A binder for this site had to cover nonpolar side chains on several helices while accommodating charges of both signs and exposed backbone groups nearby. Burying a nonpolar surface is generally favorable, but a polar group stripped of its water needs a new partner. The target was an excisionase family DNA binding protein from Neorhizobium alkalisoli, and the binder was a nanobody. All structures and outcomes here were computed, so they are plausible predictions that no measurement has verified.

Target sequence: MTLLSDEIIDGDLLMGAPAIAKFLGVTQRQVYRLTYEKIVPHFKLGGTVAARRSSLSAWMKQAEARAAA

Starting nanobody: QVQLQESGGGLVQAGGSLTLSCAVSGLVEDLFYYGWFRQAPGKEREFVAAIVAIRGSTYYTDSVKGRFTISRDNAKNTVFLQMNSLKPEDTAVYYCAASDRLDYDRLRSVSGYNYWGQGTQVTVSS

Structure prediction before any mutation:
């Protein structure tokens, strides 16, 4: 298991706002807003915000399909 | 709290190109998407293009697909509309808009945006 200080993922997990921000292409402030408002799929690990790449990707795909309609 | 200022409008011949810029200032990290709308005389303001902060996804009205490109420079808080292959039908006042709410269902509609610039005129002569 590789320890993650900013974002090194062997699998599906993004640990912390910096990693999620990099994946989504937004700022850390925007990540905190998206998670606080429960707009994107996420969870907490000991007080650190976390998300799965697969969950965020699925959510984005559905949101983008609605916007294209 | 958020101010938008368009620039780059003008007179251009059909087939020509023009780049519109929108300088965004204030609480810019509250914004989740940006759009360009246009309004021709006697018509309603219509959606042209949008860019979403999440992954930079872009959306276009059908009549501009392949000719117009929306983009964003995050470092300079500027949104651009590159307009190529311009037609007389593209003549309008172009407005930059932004939203501090992430509402994909209203992304193509005026009601999805709560901050607006004052507009810049684009005139395409034949």
């Amino acid at each position: 298991m590789t320890l993650l200080s900013d974002e090194i993922i062997d699998g599906d997990l993004l640990m912390g706002a910096p990693a999620i921000a990099k994946f989504l292409g937004v700022t850390q402030r925007q990540v905190y807003r998206l998670t606080y408002e429960k707009i994107v799929p996420h969870f907490k690990l000991g007080g650190t915000v976390a998300a799965r790449r697969s969950s965020l990707s699925a959510w984005m795909k559905q949101a983008e399909a609605r916007a294209a309609a | 709290q958020v101010q938008l200022q368009e620039s780059g409008g003008g007179l251009v011949q059909a087939g020509g190109s023009l780049t519109l810029s929108c300088a965004v200032s204030g609480l810019v990290e509250d914004l989740f998407y940006y759009g360009w709308f246009r309004q021709a005389p006697g018509k309603e303001r219509e959606f042209v293009a949008a860019i979403v902060a999440i992954r930079g996804s872009t959306y276009y009205t059908d009549s501009v697909k392949g000719r117009f490109t929306i983009s964003r420079d995050n470092a300079k808080n500027t949104v651009f509309l590159q307009m190529n292959s311009l037609k007389p039908e593209d003549t309008a006042v172009y407005y930059c808009a932004a939203s501090d709410r992430l509402d994909y269902d209203r992304l193509r509609s005026v009601s999805g945006y709560n901050y607006w610039g004052q507009g810049t005129q684009v005139t395409v002569s034949s």

Residues are numbered sequentially along each chain, without an antibody numbering scheme. Of the nanobody's binding loops, CDR1 lay against the target from T27 to L34, CDR2 reached target F23, L24 and the helix running from W59 toward A68, and CDR3 met that same helix along with target R33 and I39. Each mutant was made from the best design so far and compared with it.

## Glutamine at 32

The first change was F to Q at position 32 in CDR1, where the phenyl ring rested against target Q30, R33 and L34. The predicted effect was detrimental. Q32 could not be placed reliably, leaving its contacts unknown, but a flexible polar amide probably made a poor substitute for a flat nonpolar face.

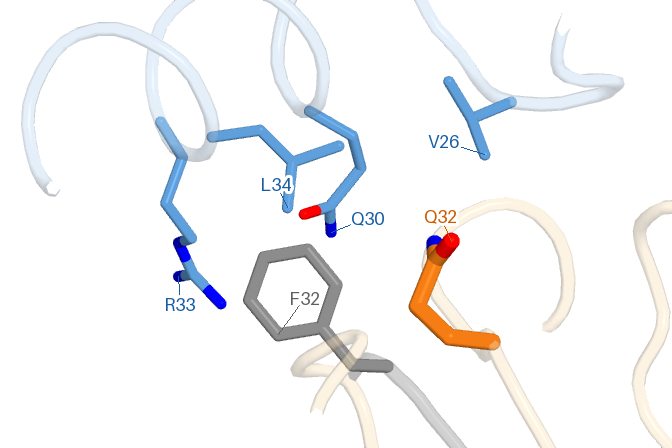
F to Q at position 32, with the old side chain in gray, the new one in orange, and target V26, Q30, R33 and L34 in blue. In every panel, a dashed line is a polar contact in that particular model; the discussion ignores those that don't recur across predictions.

## Glutamate at 59

Binder Y59, in CDR2, lay against target A67. The mutant bearing Y to E at position 59 was predicted to engage the target less tightly than the starting design. Its modelled arrangement was uncertain. A carboxylate would have suited an alanine methyl group poorly, and nearby target E64 may have repelled it.

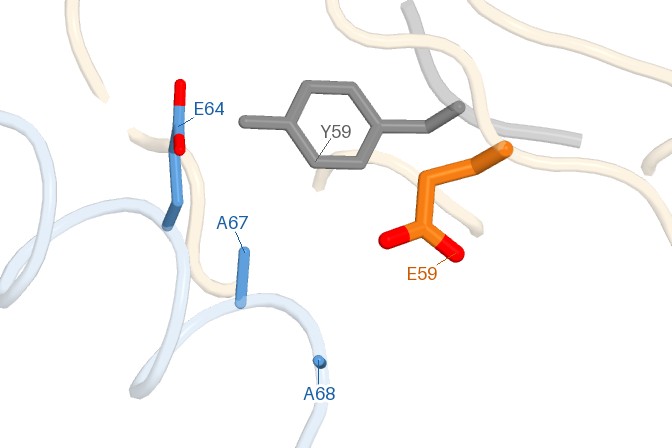
Y to E at position 59, with target E64, A67 and A68.

## Arginine at 57

S to R at position 57 replaced a CDR2 serine that hydrogen-bonded to target E64. This was a probable improvement, and the mutant became the best design so far. R57 lay along E64 and formed a salt bridge with it. Arginine likely gained by offering the acid both an opposite charge and a longer chain to rest against.

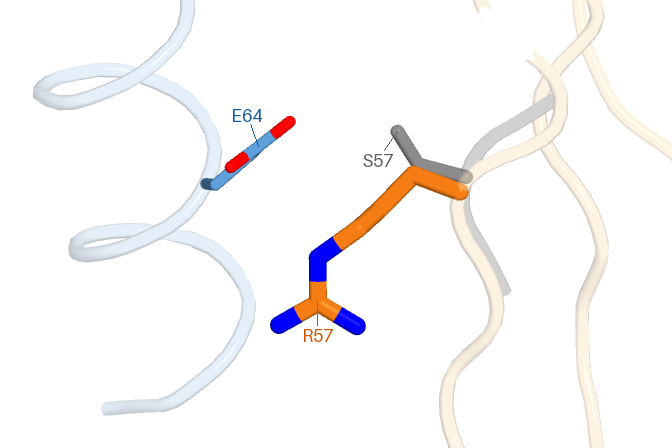
S to R at position 57, beside target E64.

## Leucine at 59

With R57 carried forward, Y to L at position 59 removed the ring that touched target A67. The computed effect was inconsequential, and tyrosine stayed. L59 contacted target A67 and A68, while binder L102 picked up target L34. These small nonpolar alanines apparently accepted an aliphatic neighbor as readily as an aromatic one.

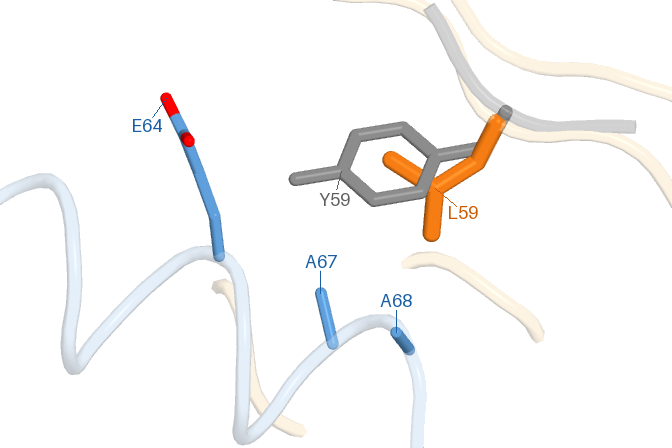
Y to L at position 59, with target E64, A67 and A68.

## Glutamine at 108

In CDR3, R108 hydrogen-bonded to the backbone of target A67. With R to Q at position 108, the binder was expected to hold about as tightly as the best design so far, and the change was not kept. Q108 bonded to the same backbone, suggesting that a neutral donor could do this job without arginine's charge.

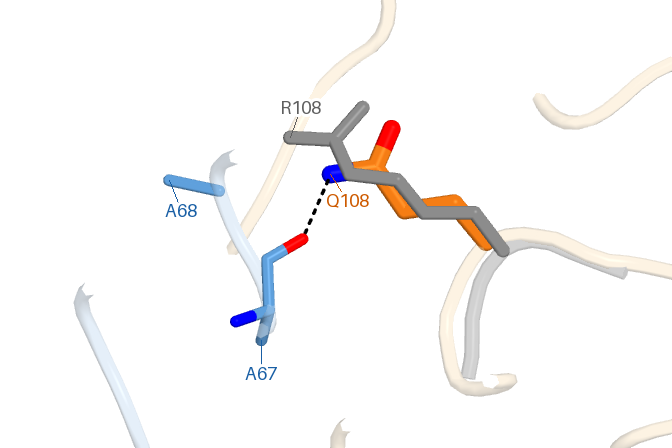
R to Q at position 108, near target A67 and A68.

## Valine at 54

I to V at position 54 trimmed a carbon from a CDR2 side chain nestled against target W59 and M60. The prediction was a large impairment. V54 touched target G25 instead, and contacts shifted across the interface. Binder R55 lost its backbone bond to target L24, binder F32 left target R33, and the backbone bond of binder D30 moved from target R33 to Q30.

New contacts from binder L102 to target L34 and from binder Y104 to target E64 did not compensate. Valine was probably too short to reach the nonpolar patch while leaving its neighbors seated.

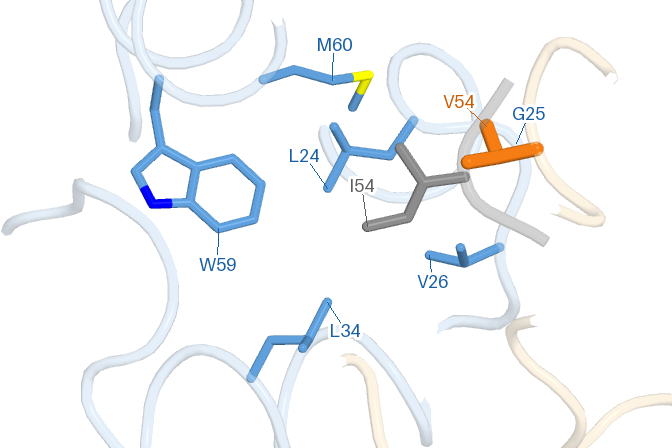
I to V at position 54, among target L24, G25, V26, L34, W59 and M60.

## Lysine at 55

Binder R55, in CDR2, hydrogen-bonded to the backbone of target F23, paired backbone to backbone with L24, and lay across L24 and M60. R to K at position 55 was computed to make little difference, so arginine remained. K55 preserved the hydrogen bonds and leaned on target F23 and M60. Another long chain with a positive tip seemed able to fill the same role.

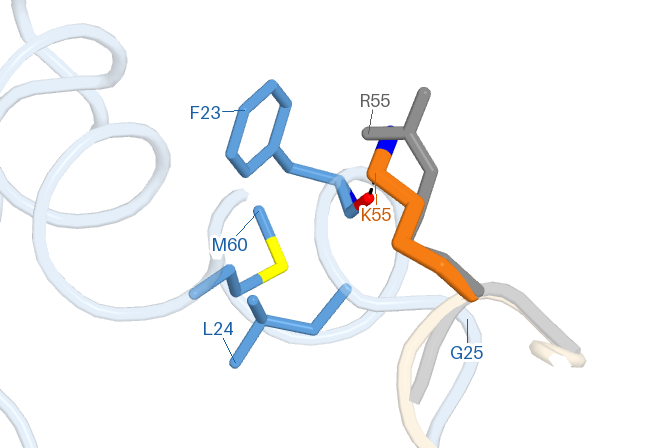
R to K at position 55, with target F23, L24, G25 and M60.

## Isoleucine at 100

D100 in CDR3 made a backbone hydrogen bond to target R33. The mutant carrying D to I at position 100 had about the same predicted affinity as the best design so far and was set aside. The bond persisted, and binder L102 gained contact with target L34. An interaction made through the backbone can survive a very different side chain, which probably explained the tolerance.

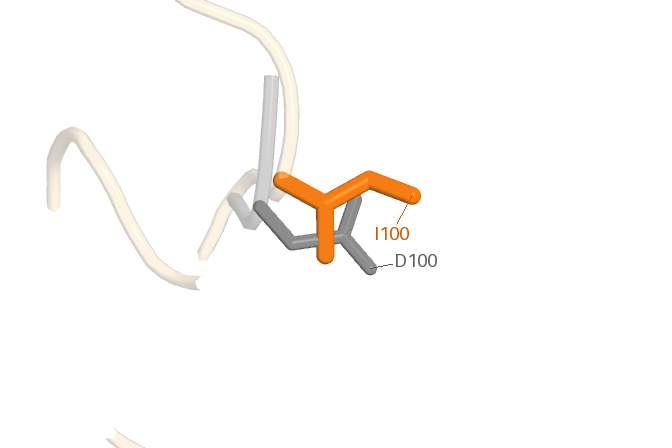
D to I at position 100, with no target residue close enough to be drawn.

## Isoleucine at 55

R to I at position 55 replaced the arginine that bonded to the backbone of target F23 and L24 and covered L24 and M60. A severe impairment was predicted. The model gave no dependable placement for I55. Isoleucine lacks a hydrogen-bonding tip and branches at the beta carbon, right beside the backbone, and either feature could have hurt.

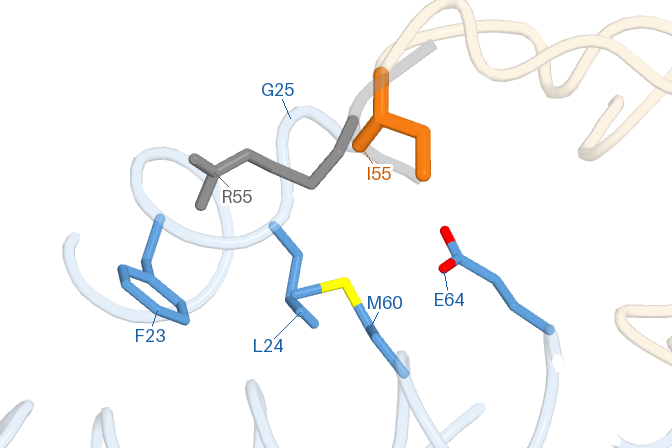
R to I at position 55, with target F23, L24, G25, M60 and E64.

## Aspartate at 104

The ring of Y104 in CDR3 spread over target W59, A63 and A67. For Y to D at position 104, the computed verdict was strongly detrimental. No trustworthy geometry emerged for D104. A short, charged side chain would likely have covered little of this nonpolar surface and paid heavily for shedding water there.

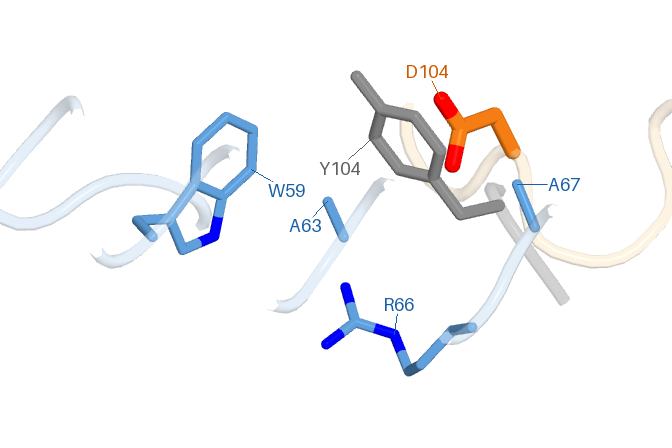
Y to D at position 104, with target W59, A63, R66 and A67.

## Methionine at 53

A53 in CDR2 only grazed target L24, G25 and V26. The binder with A to M at position 53 was predicted to bind about as well as the best design so far, and alanine was retained. M53 remained at the fringe of the same residues, though binder L102 gained target L34. The added bulk apparently found no pocket to fill.

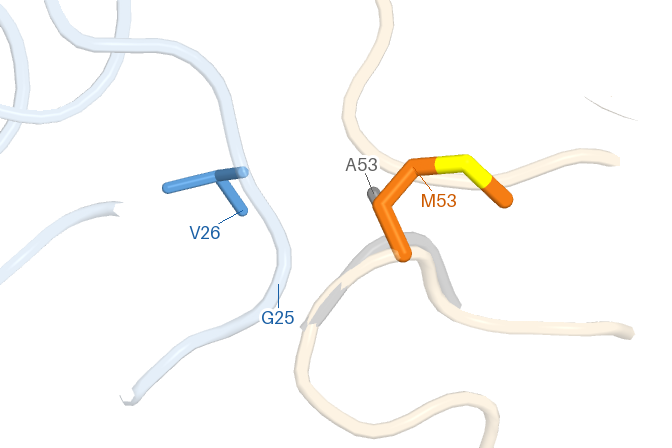
A to M at position 53, near target G25 and V26.

## Isoleucine at 32

F to I at position 32 put a branched aliphatic group in place of the ring lying on target Q30, R33 and L34. The probable result was a large loss. The contacts of I32 could not be assigned with confidence. Since it fared even worse than glutamine, nonpolar character alone seemed insufficient, and the ring's flat shape or reach probably mattered.

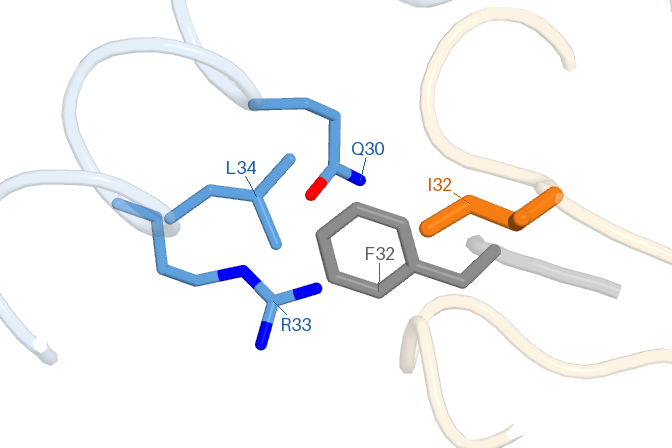
F to I at position 32, with target Q30, R33 and L34.

## Methionine at 55

R to M at position 55 exchanged the arginine spanning target F23, L24 and M60 for a neutral, unbranched chain. The change was computed to be detrimental. M55 kept the backbone pairing with target L24 and the packing on L24 and M60, but lost the hydrogen bond to F23. Set beside lysine, this suggested that a positive donor tip contributed, while the milder loss than with isoleucine suggested that a long, flexible stem helped too.

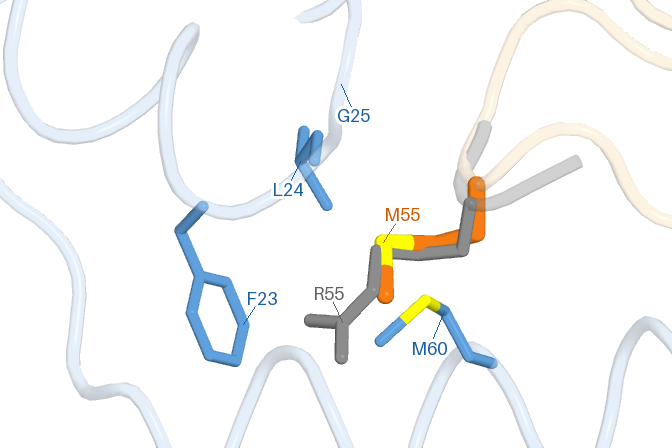
R to M at position 55, with target F23, L24, G25 and M60.

## Glutamine at 33

Binder Y33, in CDR1, had no lasting contact with the target. The mutant bearing Y to Q at position 33 was predicted to bind far more tightly than the best design so far, and it took over that role, carrying Q33 and R57 forward.

Q33 made no consistent target contact either. Elsewhere, binder E29 gained packing against target R29 and lost a backbone hydrogen bond to target Q30, while binder L102 left target W59. These contacts did not explain so large a gain. An indirect effect on loop shape was possible, but remained a guess.

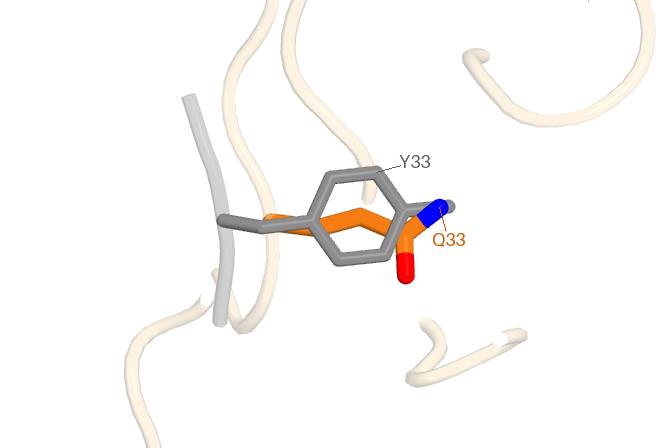
Y to Q at position 33, with no target residue near enough to be shown.

## Valine at 104

On this new background, Y to V at position 104 shrank the side chain covering target W59, A63 and A67. It was a probable impairment. V104 touched target A63, R66 and A67 but missed W59. Binder L102 regained that tryptophan and binder R108 reached target A68, without making up the loss. A small nonpolar group seemed to suit the patch better than aspartate had, yet it lacked tyrosine's span.

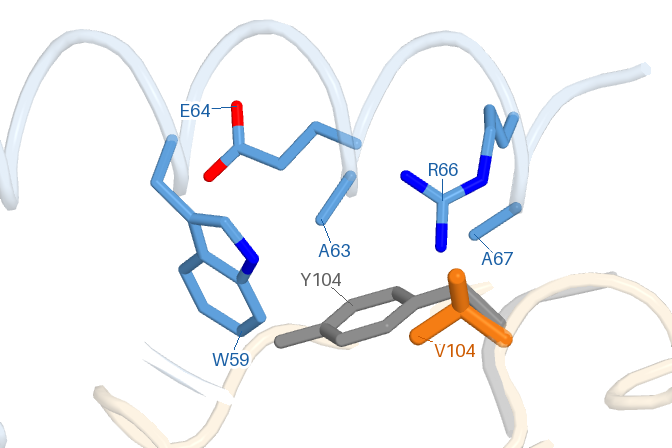
Y to V at position 104, with target W59, A63, E64, R66 and A67.

## Glycine at 55

R to G at position 55 removed the entire side chain that reached the backbone of target F23 and lay over L24 and M60. The predicted verdict was sharply detrimental. The model did not settle on a reliable arrangement. Glycine could supply neither the stem nor the tip, and its flexibility may also have loosened CDR2.

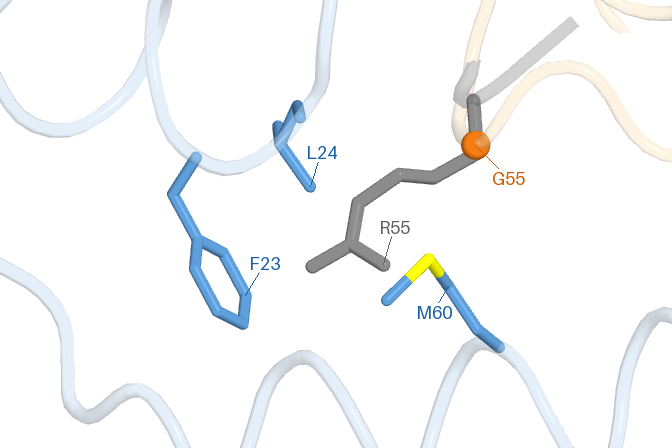
R to G at position 55, with target F23, L24 and M60.

## Tyrosine at 32

F to Y at position 32 added a hydroxyl to the ring resting on target Q30, R33 and L34. This binder was expected to hold less tightly than the best design so far. Y32 kept those contacts and even added a hydrogen bond to the backbone of target Q30. That bond may not have repaid the cost of taking the hydroxyl out of water, or the longer side chain may have fitted less comfortably.

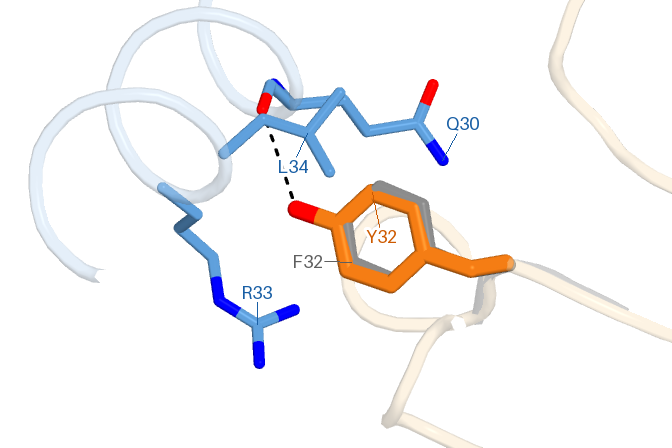
F to Y at position 32, with target Q30, R33 and L34.

## Leucine at 54

In the best design so far, binder I54 sat against target L24, W59 and M60. I to L at position 54, which moved the branch without altering size, came out as a probable impairment. L54 retained these partners and added target V26, while binder E29, Y59 and R108 gained contacts with target Q30, E64 and A68, respectively. The extra contacts did not account for the loss. Together with valine, leucine suggested that this patch favored isoleucine's particular shape.

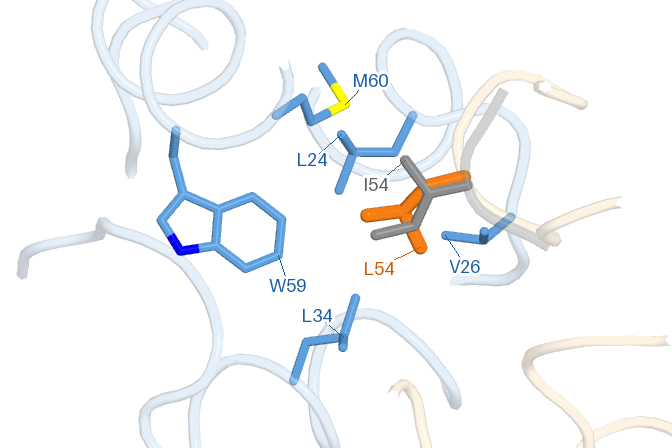
I to L at position 54, among target L24, V26, L34, W59 and M60.

## Valine at 55

R to V at position 55 placed a short, branched residue where arginine had contacted target F23, L24 and M60. The computed effect was highly detrimental. V55 still paired with the backbone of target L24 and touched L24 and M60, but the bond to F23 was gone. Binder E29 also traded its packing on target R29 for a backbone bond to target Q30. Methionine had kept the same partners at a smaller cost, so short reach or beta branching probably added to the penalty.

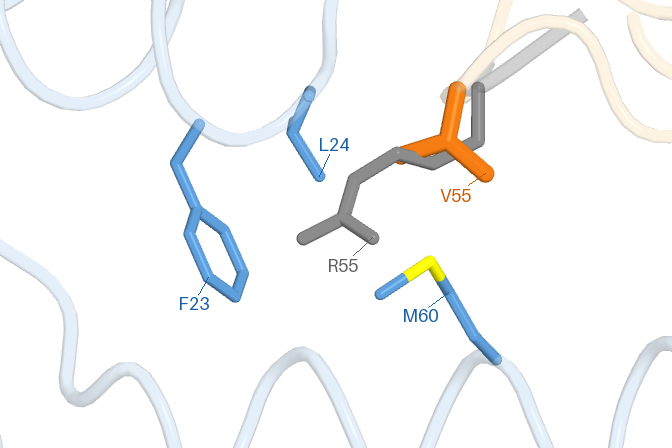
R to V at position 55, with target F23, L24 and M60.

## The resulting design

The best design overall combined S to R at position 57 with Y to Q at position 33. It was predicted to be far better than the starting nanobody, and its interface was modelled with confidence.

Final nanobody: QVQLQESGGGLVQAGGSLTLSCAVSGLVEDLFQYGWFRQAPGKEREFVAAIVAIRGRTYYTDSVKGRFTISRDNAKNTVFLQMNSLKPEDTAVYYCAASDRLDYDRLRSVSGYNYWGQGTQVTVSS

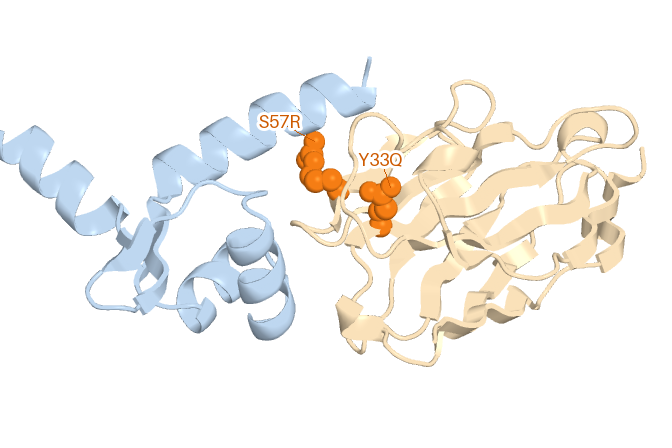
The whole final complex, with the target in pale blue, the binder in pale orange, and the side chains that differ from the start as orange spheres.

The predictions favored an interface carried by binder positions 32, 54, 55 and 104. They preferred phenylalanine at 32 against target Q30, R33 and L34, isoleucine at 54 against target L24, W59 and M60, and a broad tyrosine ring at 104 over target W59, A63 and A67. Position 55 called for arginine or lysine, with a long stem to lie on target M60 and a positive tip to reach the backbone of F23.

Around this core, the predictions favored arginine at 57 opposite target E64 and, for reasons the contacts left open, glutamine at 33. Methionine at 53, leucine at 59, isoleucine at 100 and glutamine at 108 were each tolerated without benefit. The changes to avoid, by the same predictions, were acids at 59 or 104, a small side chain at 104, and uncharged residues at 55, especially glycine or beta-branched ones. At 32 and 54, even close chemical relatives were disfavored, including those that made additional contacts.